Nanobody design against a secreted protein from Caridea

Target, a secreted protein from Caridea or possibly one domain of it: MKPATLFVVFLCLMGASAQRRRTLESYFDSRKNIEKLIDCFVGVQACTAVEQKIKDQAIATMSNFGQCPVTHCKTQKEREDMQKSMQLLQTKYPDLWNRLVGALILGIDFGRK

Starting nanobody, numbered sequentially along the chain: EVQLAESGGGLVEPGGSLRLSCAASGRNVDFPLMGWGRQAPGKQRELVATIRGDTPRKYVDSVKGRFTISRDNAKNTVYLQMNSLKPEDTAVYYCNALYQRDGLVFTDSWGQGTQVTVSS

Modelled complex:
Amino acid sequence: MKPATLFVVFLCLMGASAQRRRTLESYFDSRKNIEKLIDCFVGVQACTAVEQKIKDQAIATMSNFGQCPVTHCKTQKEREDMQKSMQLLQTKYPDLWNRLVGALILGIDFGRK
Amino acid sequence: EVQLAESGGGLVEPGGSLRLSCAASGRNVDFPLMGWGRQAPGKQRELVATIRGDTPRKYVDSVKGRFTISRDNAKNTVYLQMNSLKPEDTAVYYCNALYQRDGLVFTDSWGQGTQVTVSS
């Protein structure tokens, strides 16, 4: 695993400006990056510490009617970035979104590809 | 499109009971997960109970032992039996359903809400 991939994921979490919003969108241009993150979320591959924080935020968001609670998203920017990330995943990679919902919310075992 | 029809709310004394119902409908959709949320004045909406198929999946701690979620899969209708009601159960109760139409993206939908008021 290359350190650059972890750094990009970390930047997406810490976005606060228009420049960071464009960085978040650019991160979603790579399906492979998103696949790797989803693999960690659904348990196919171990999560790094940063990935685990994102997973915890995503689960909290999905369990709270699409709103990331202040316990997991302490700033307005973090809440906005999580909402935008969910929208991007749904629109750009609906198959990966369905895999995430099936595994984390519905308990469906899609198997290991 | 997808419609959620809630009923059963009302005013009840502490210790009383209510049964909420929510019928889900939509053309060519499945509802693998249904449930209930609630929102009290000035508070964040919280999950109350969820059910997958006809098997209860989760209850929030504050309602365990008092509320029972159930579902008639043939009617896509979910029920919330609320017993031993307390003033702190006062809230608008919202039906929630997760659905997928023709293999498309999983989407959730919310009902309009039904008011439950528990007052002495």

Every structure and binding outcome here came from prediction, and nothing was measured.

1. The first variant was L104→Y + T107→M, both in the binder's CDR3. L104 hydrogen-bonded through its backbone to target N98, while T107 had no steady partner. Computed binding went up, and this variant became the baseline. The pose shifted: Y104 rested on target P94, and M107 reached target M62, F65 and W97. Methionine's long, flexible side chain plausibly suited that hydrophobic patch, although the mutations were not tested separately.

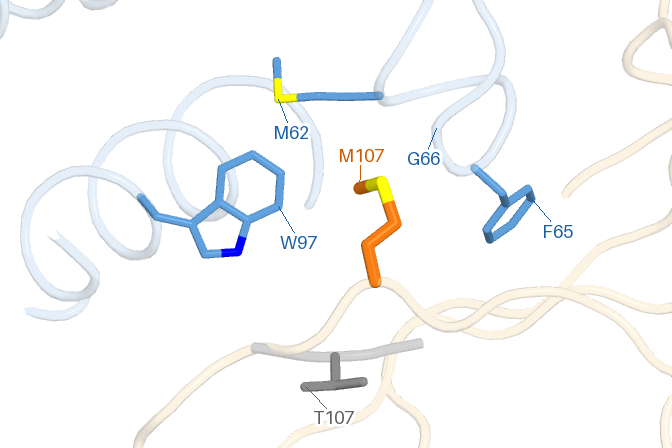
T107→M beside target M62, F65 and W97, with the old side chain gray, the new one orange and target residues blue. Throughout, dashed lines are the polar contacts of just the one model drawn; the text counts only contacts that most of the models share.

2. L33→Q + T50→R changed CDR1 and CDR2. Both original residues lay against target F65, and L33 also met target L106. Computed binding fell sharply, and no reliable pose emerged. Placing an amide and a charge beside these nonpolar side chains may have been costly.

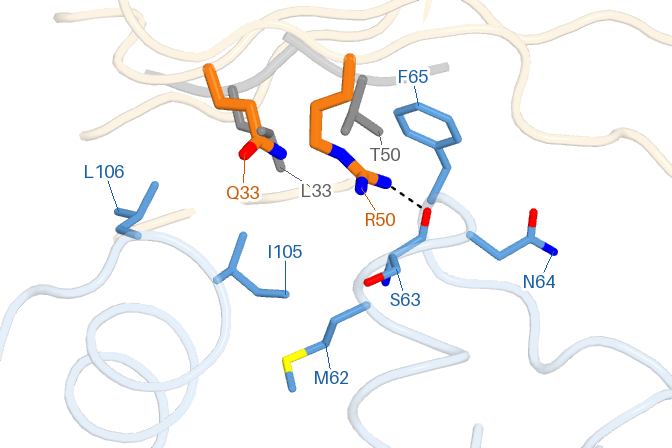
L33→Q + T50→R near target F65, I105 and L106.

3. G35→T added a side chain in CDR1, where glycine only grazed target F65. The outcome was a large drop in computed binding, with the binder's placement uncertain. Glycine may have left room needed by the ring or by neighboring binder residues.

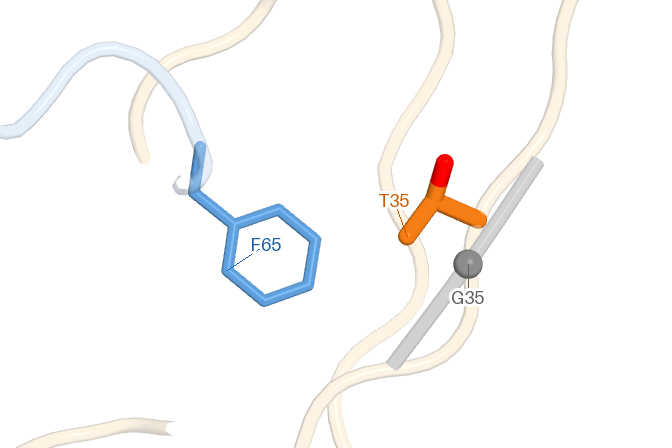
G35→T beside target F65.

4. Next came R57→K + L98→P. In CDR2, R57 touched target I105 and hydrogen-bonded to its backbone; in CDR3, L98 contacted target L106. Computed binding went far down, leaving no trustworthy pose. Proline could have distorted the base of CDR3, but lysine's part was unresolved.

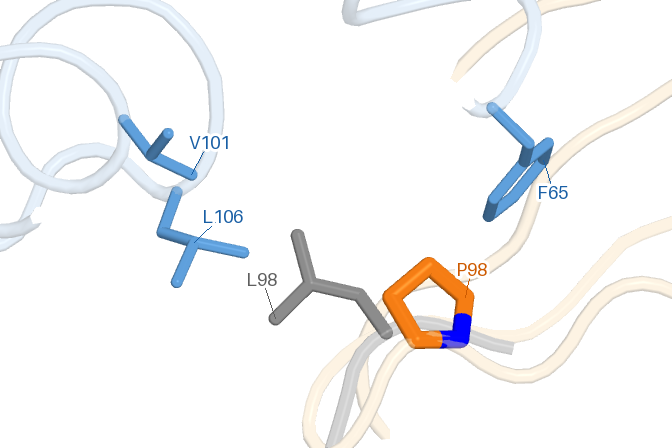
L98→P overlaid on the baseline pose, with target F65, V101 and L106.

5. L98→S + Y104→F altered CDR3 residues that leaned on target L106 and P94, respectively. Computed binding dropped steeply, and the complex could not be modelled with confidence. Serine's loss of hydrophobic bulk was a plausible cause, though tyrosine's hydroxyl might also have mattered.

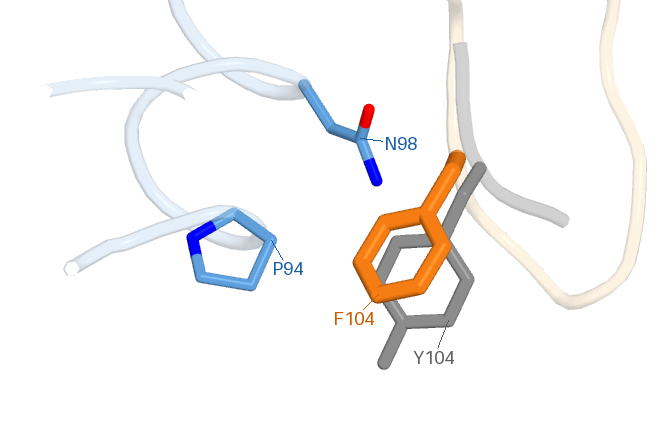
Y104→F near target P94 and N98.

6. R57→F + G103→D replaced the arginine bonded to target I105 and a CDR3 glycine whose backbone bonded to target N98. Computed binding held about level, so the baseline stayed. F57 only brushed I105, suggesting that arginine's bond was dispensable here. D103 kept the N98 bond, which needed no particular side chain.

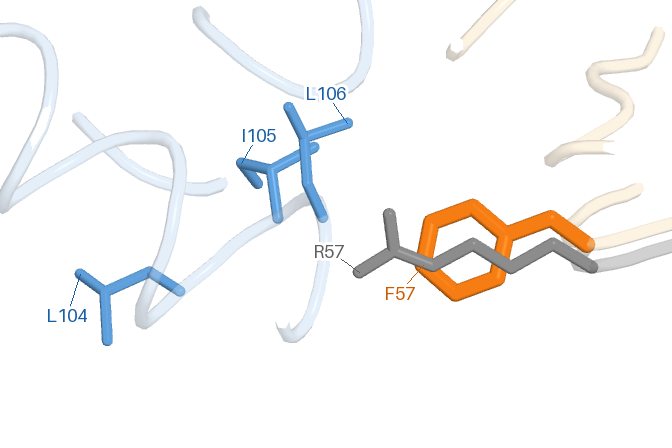
R57→F beside target L104, I105 and L106.

7. In R52→H + M107→T, the CDR2 arginine had touched target L106 and bonded to its backbone, while the methionine had covered target M62, F65 and W97. Computed binding went down heavily, with no dependable pose. Both replacements were shorter and may have fallen short of those partners.

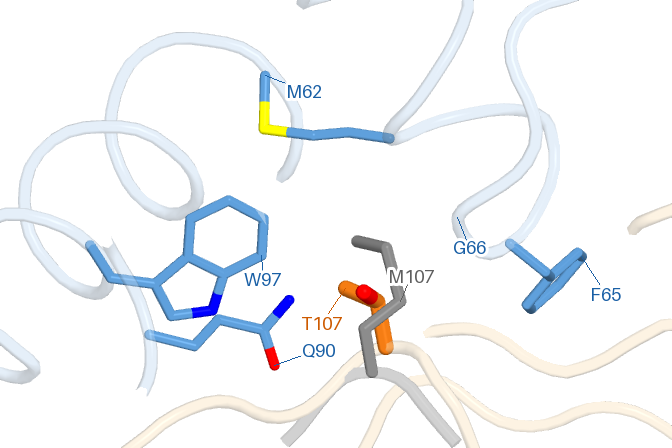
M107→T among target M62, F65, G66 and W97.

8. G35→L + L98→I changed the glycine skimming target F65 and the leucine against target L106. A steep fall in computed binding followed, and the pose was unresolved. As with G35→T, crowding at position 35 was a reasonable inference, although isoleucine's different branching could have contributed.

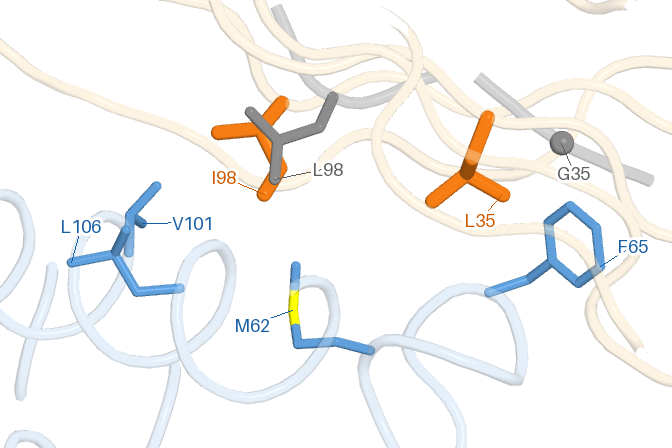
G35→L + L98→I near target M62, F65, V101 and L106.

9. T55→G + V105→I paired a CDR2 residue lacking steady target contact with a CDR3 valine that touched target F110 and made backbone hydrogen bonds to target W97 and N98. Computed binding rose, and both mutations entered the baseline. I105 kept those bonds and nestled against target N98 and V101, while G55 remained without a partner. The larger side chain probably fitted the helix surface better, but an indirect effect of glycine could not be excluded.

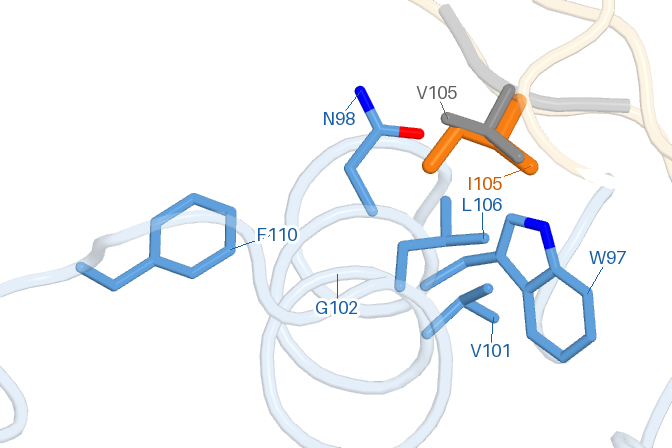
V105→I beside target W97, N98, V101 and F110.

10. L98→Y stood alone, at a CDR3 position that now contacted target F65. Computed binding went up greatly, making this the baseline. Y98 lay against target F65, W97 and V101 and hydrogen-bonded to the backbone of target M62. Binder S109 gained a bond to the F65 backbone, while binder M107 left M62 and W97. Tyrosine apparently suited this site by pairing a broad ring for the hydrophobic surface with a hydroxyl able to reach the backbone.

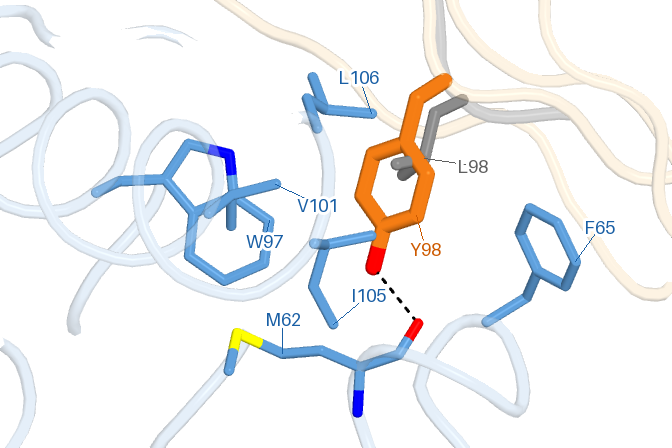
L98→Y among target M62, F65, W97 and V101.

11. The next variant was L33→P + I105→A. Binder L33 touched target F65 and L106; binder I105 spanned target N98, V101, L106 and F110, with backbone bonds to W97 and N98. Computed binding plunged, and no credible pose remained. Alanine likely removed useful packing, and proline may have bent CDR1 out of shape.

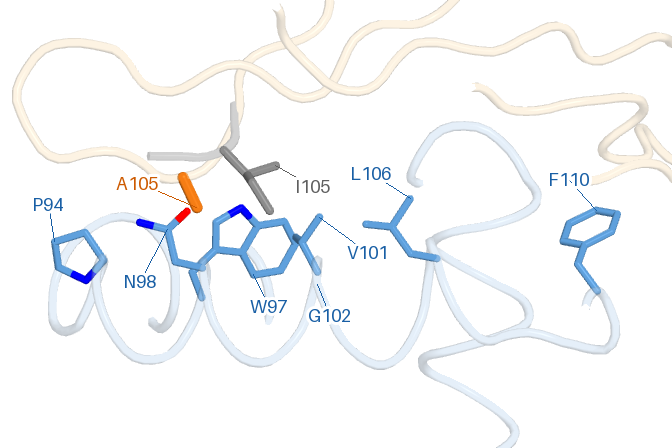
I105→A near target N98, V101, L106 and F110.

12. N96→Y enlarged a residue at the start of CDR3 that lay against target F65. Computed binding went down. Y96 still touched F65, but binder S109 lost its bond there and binder I105 lost target V101, despite some gains elsewhere. The extra ring may have displaced its neighbors.

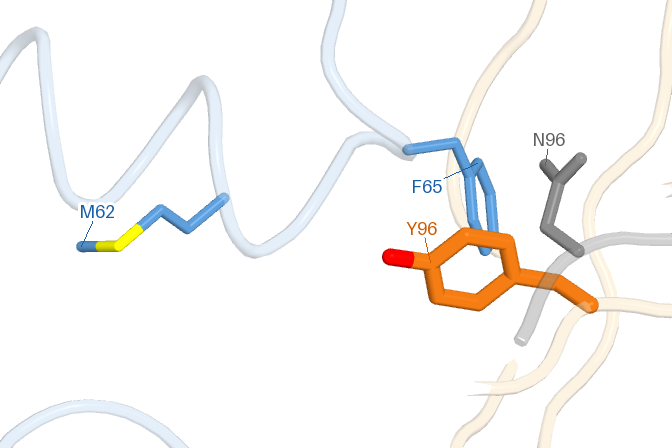
N96→Y beside target M62 and F65.

13. T50→R + R52→V changed CDR2, where threonine met target F65 and arginine bonded to the backbone of target L106. Computed binding declined. R50 found no steady partner, V52 only skimmed target I105 and L106, and binder L47 lost F65. Valine's side chain could not supply arginine's hydrogen bond, and R50 seemed a poor match for F65, so either might have been responsible.

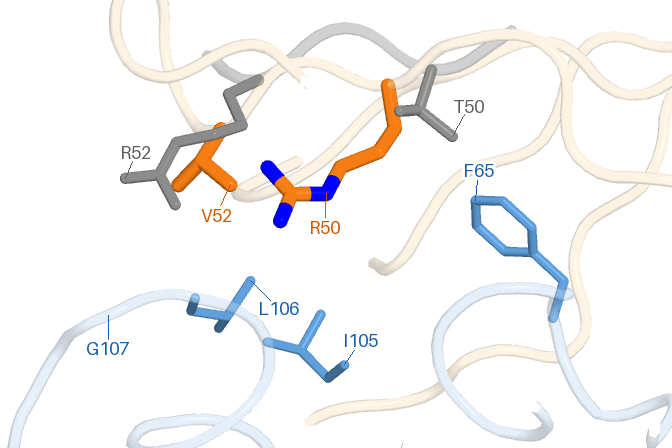
T50→R + R52→V near target F65, I105 and L106.

14. F106→H replaced a binder CDR3 residue that by now had no lasting target contact. Computed binding was essentially unchanged, and the baseline was retained. H106 likewise lacked a partner, which probably explained the tolerance.

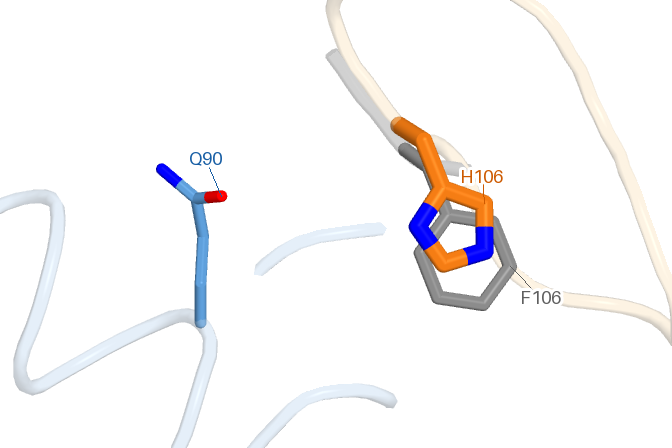
F106→H with target Q90.

15. Y104→I + M107→I altered CDR3 residues resting on target P94 and on target F65 and G66, respectively. Computed binding went down. I104 made only glancing contact with P94 and N98, I107 touched F65 and W97, and framework W110 lost its bonds to the backbone of target N64 and F65. Shape, and not just hydrophobicity, appeared to matter in at least one of these positions.

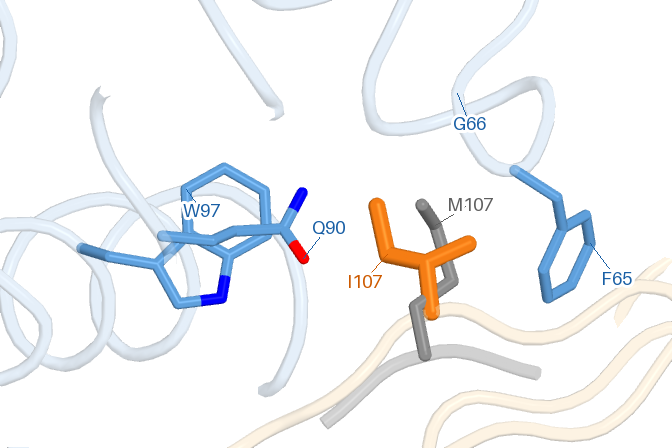
M107→I near target F65, G66 and W97.

16. I105→D changed the binder isoleucine lying across target N98, V101, L106 and F110. Computed binding fell drastically, with no convincing pose. Aspartate presumably sacrificed packing while bringing a charge onto a largely nonpolar surface.

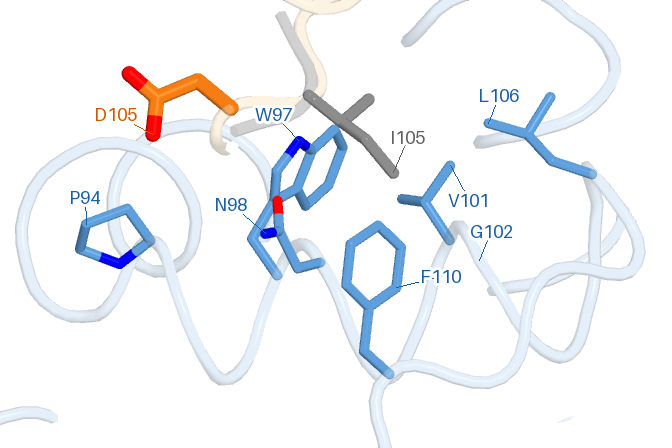
I105→D overlaid on the baseline pose, with target N98, V101, L106 and F110.

The best design was variant 10, carrying T55→G + L98→Y + L104→Y + V105→I + T107→M. Its computed binding was far above that of the starting nanobody, and its interface was predicted with confidence.

Final sequence: EVQLAESGGGLVEPGGSLRLSCAASGRNVDFPLMGWGRQAPGKQRELVATIRGDGPRKYVDSVKGRFTISRDNAKNTVYLQMNSLKPEDTAVYYCNAYYQRDGYIFMDSWGQGTQVTVSS

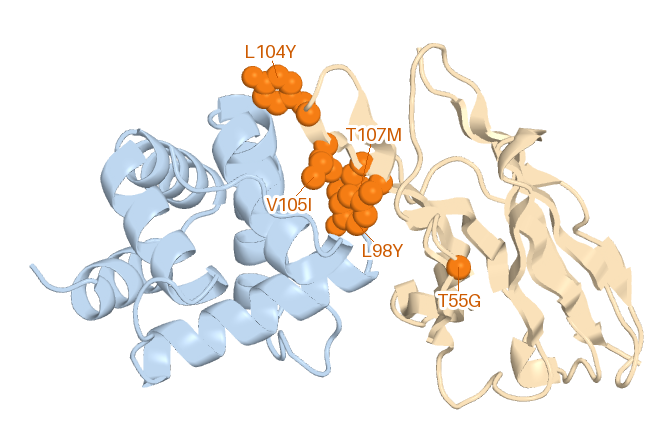
The final complex, with the target pale blue, the binder pale orange and the mutated side chains as orange spheres.

The predictions favored a binder that enclosed target F65 and covered the helical surface of W97, V101 and L106. Tyrosine at binder position 98 gave the clearest gain, bridging these regions and bonding to the M62 backbone. Binder position 105 favored a branched hydrophobic residue, with isoleucine in the best design. Binder L33, T50 and M107 surrounded F65, and Y104 covered target P94, although the evidence for these side chains came from paired mutations.

Hydrogen bonds framed that core in the model: binder R52 reached the target L106 backbone, the backbone of binder 103 and 105 engaged target N98, and binder R45, L47, S109 and W110 bonded around target N64 and F65. Binder positions 57, 103 and 106 appeared tolerant. The predictions argued against aspartate at binder 105, tyrosine at 96 and enlarging G35, and, less conclusively, against proline at 33 or 98, arginine at 50 and shortening R52.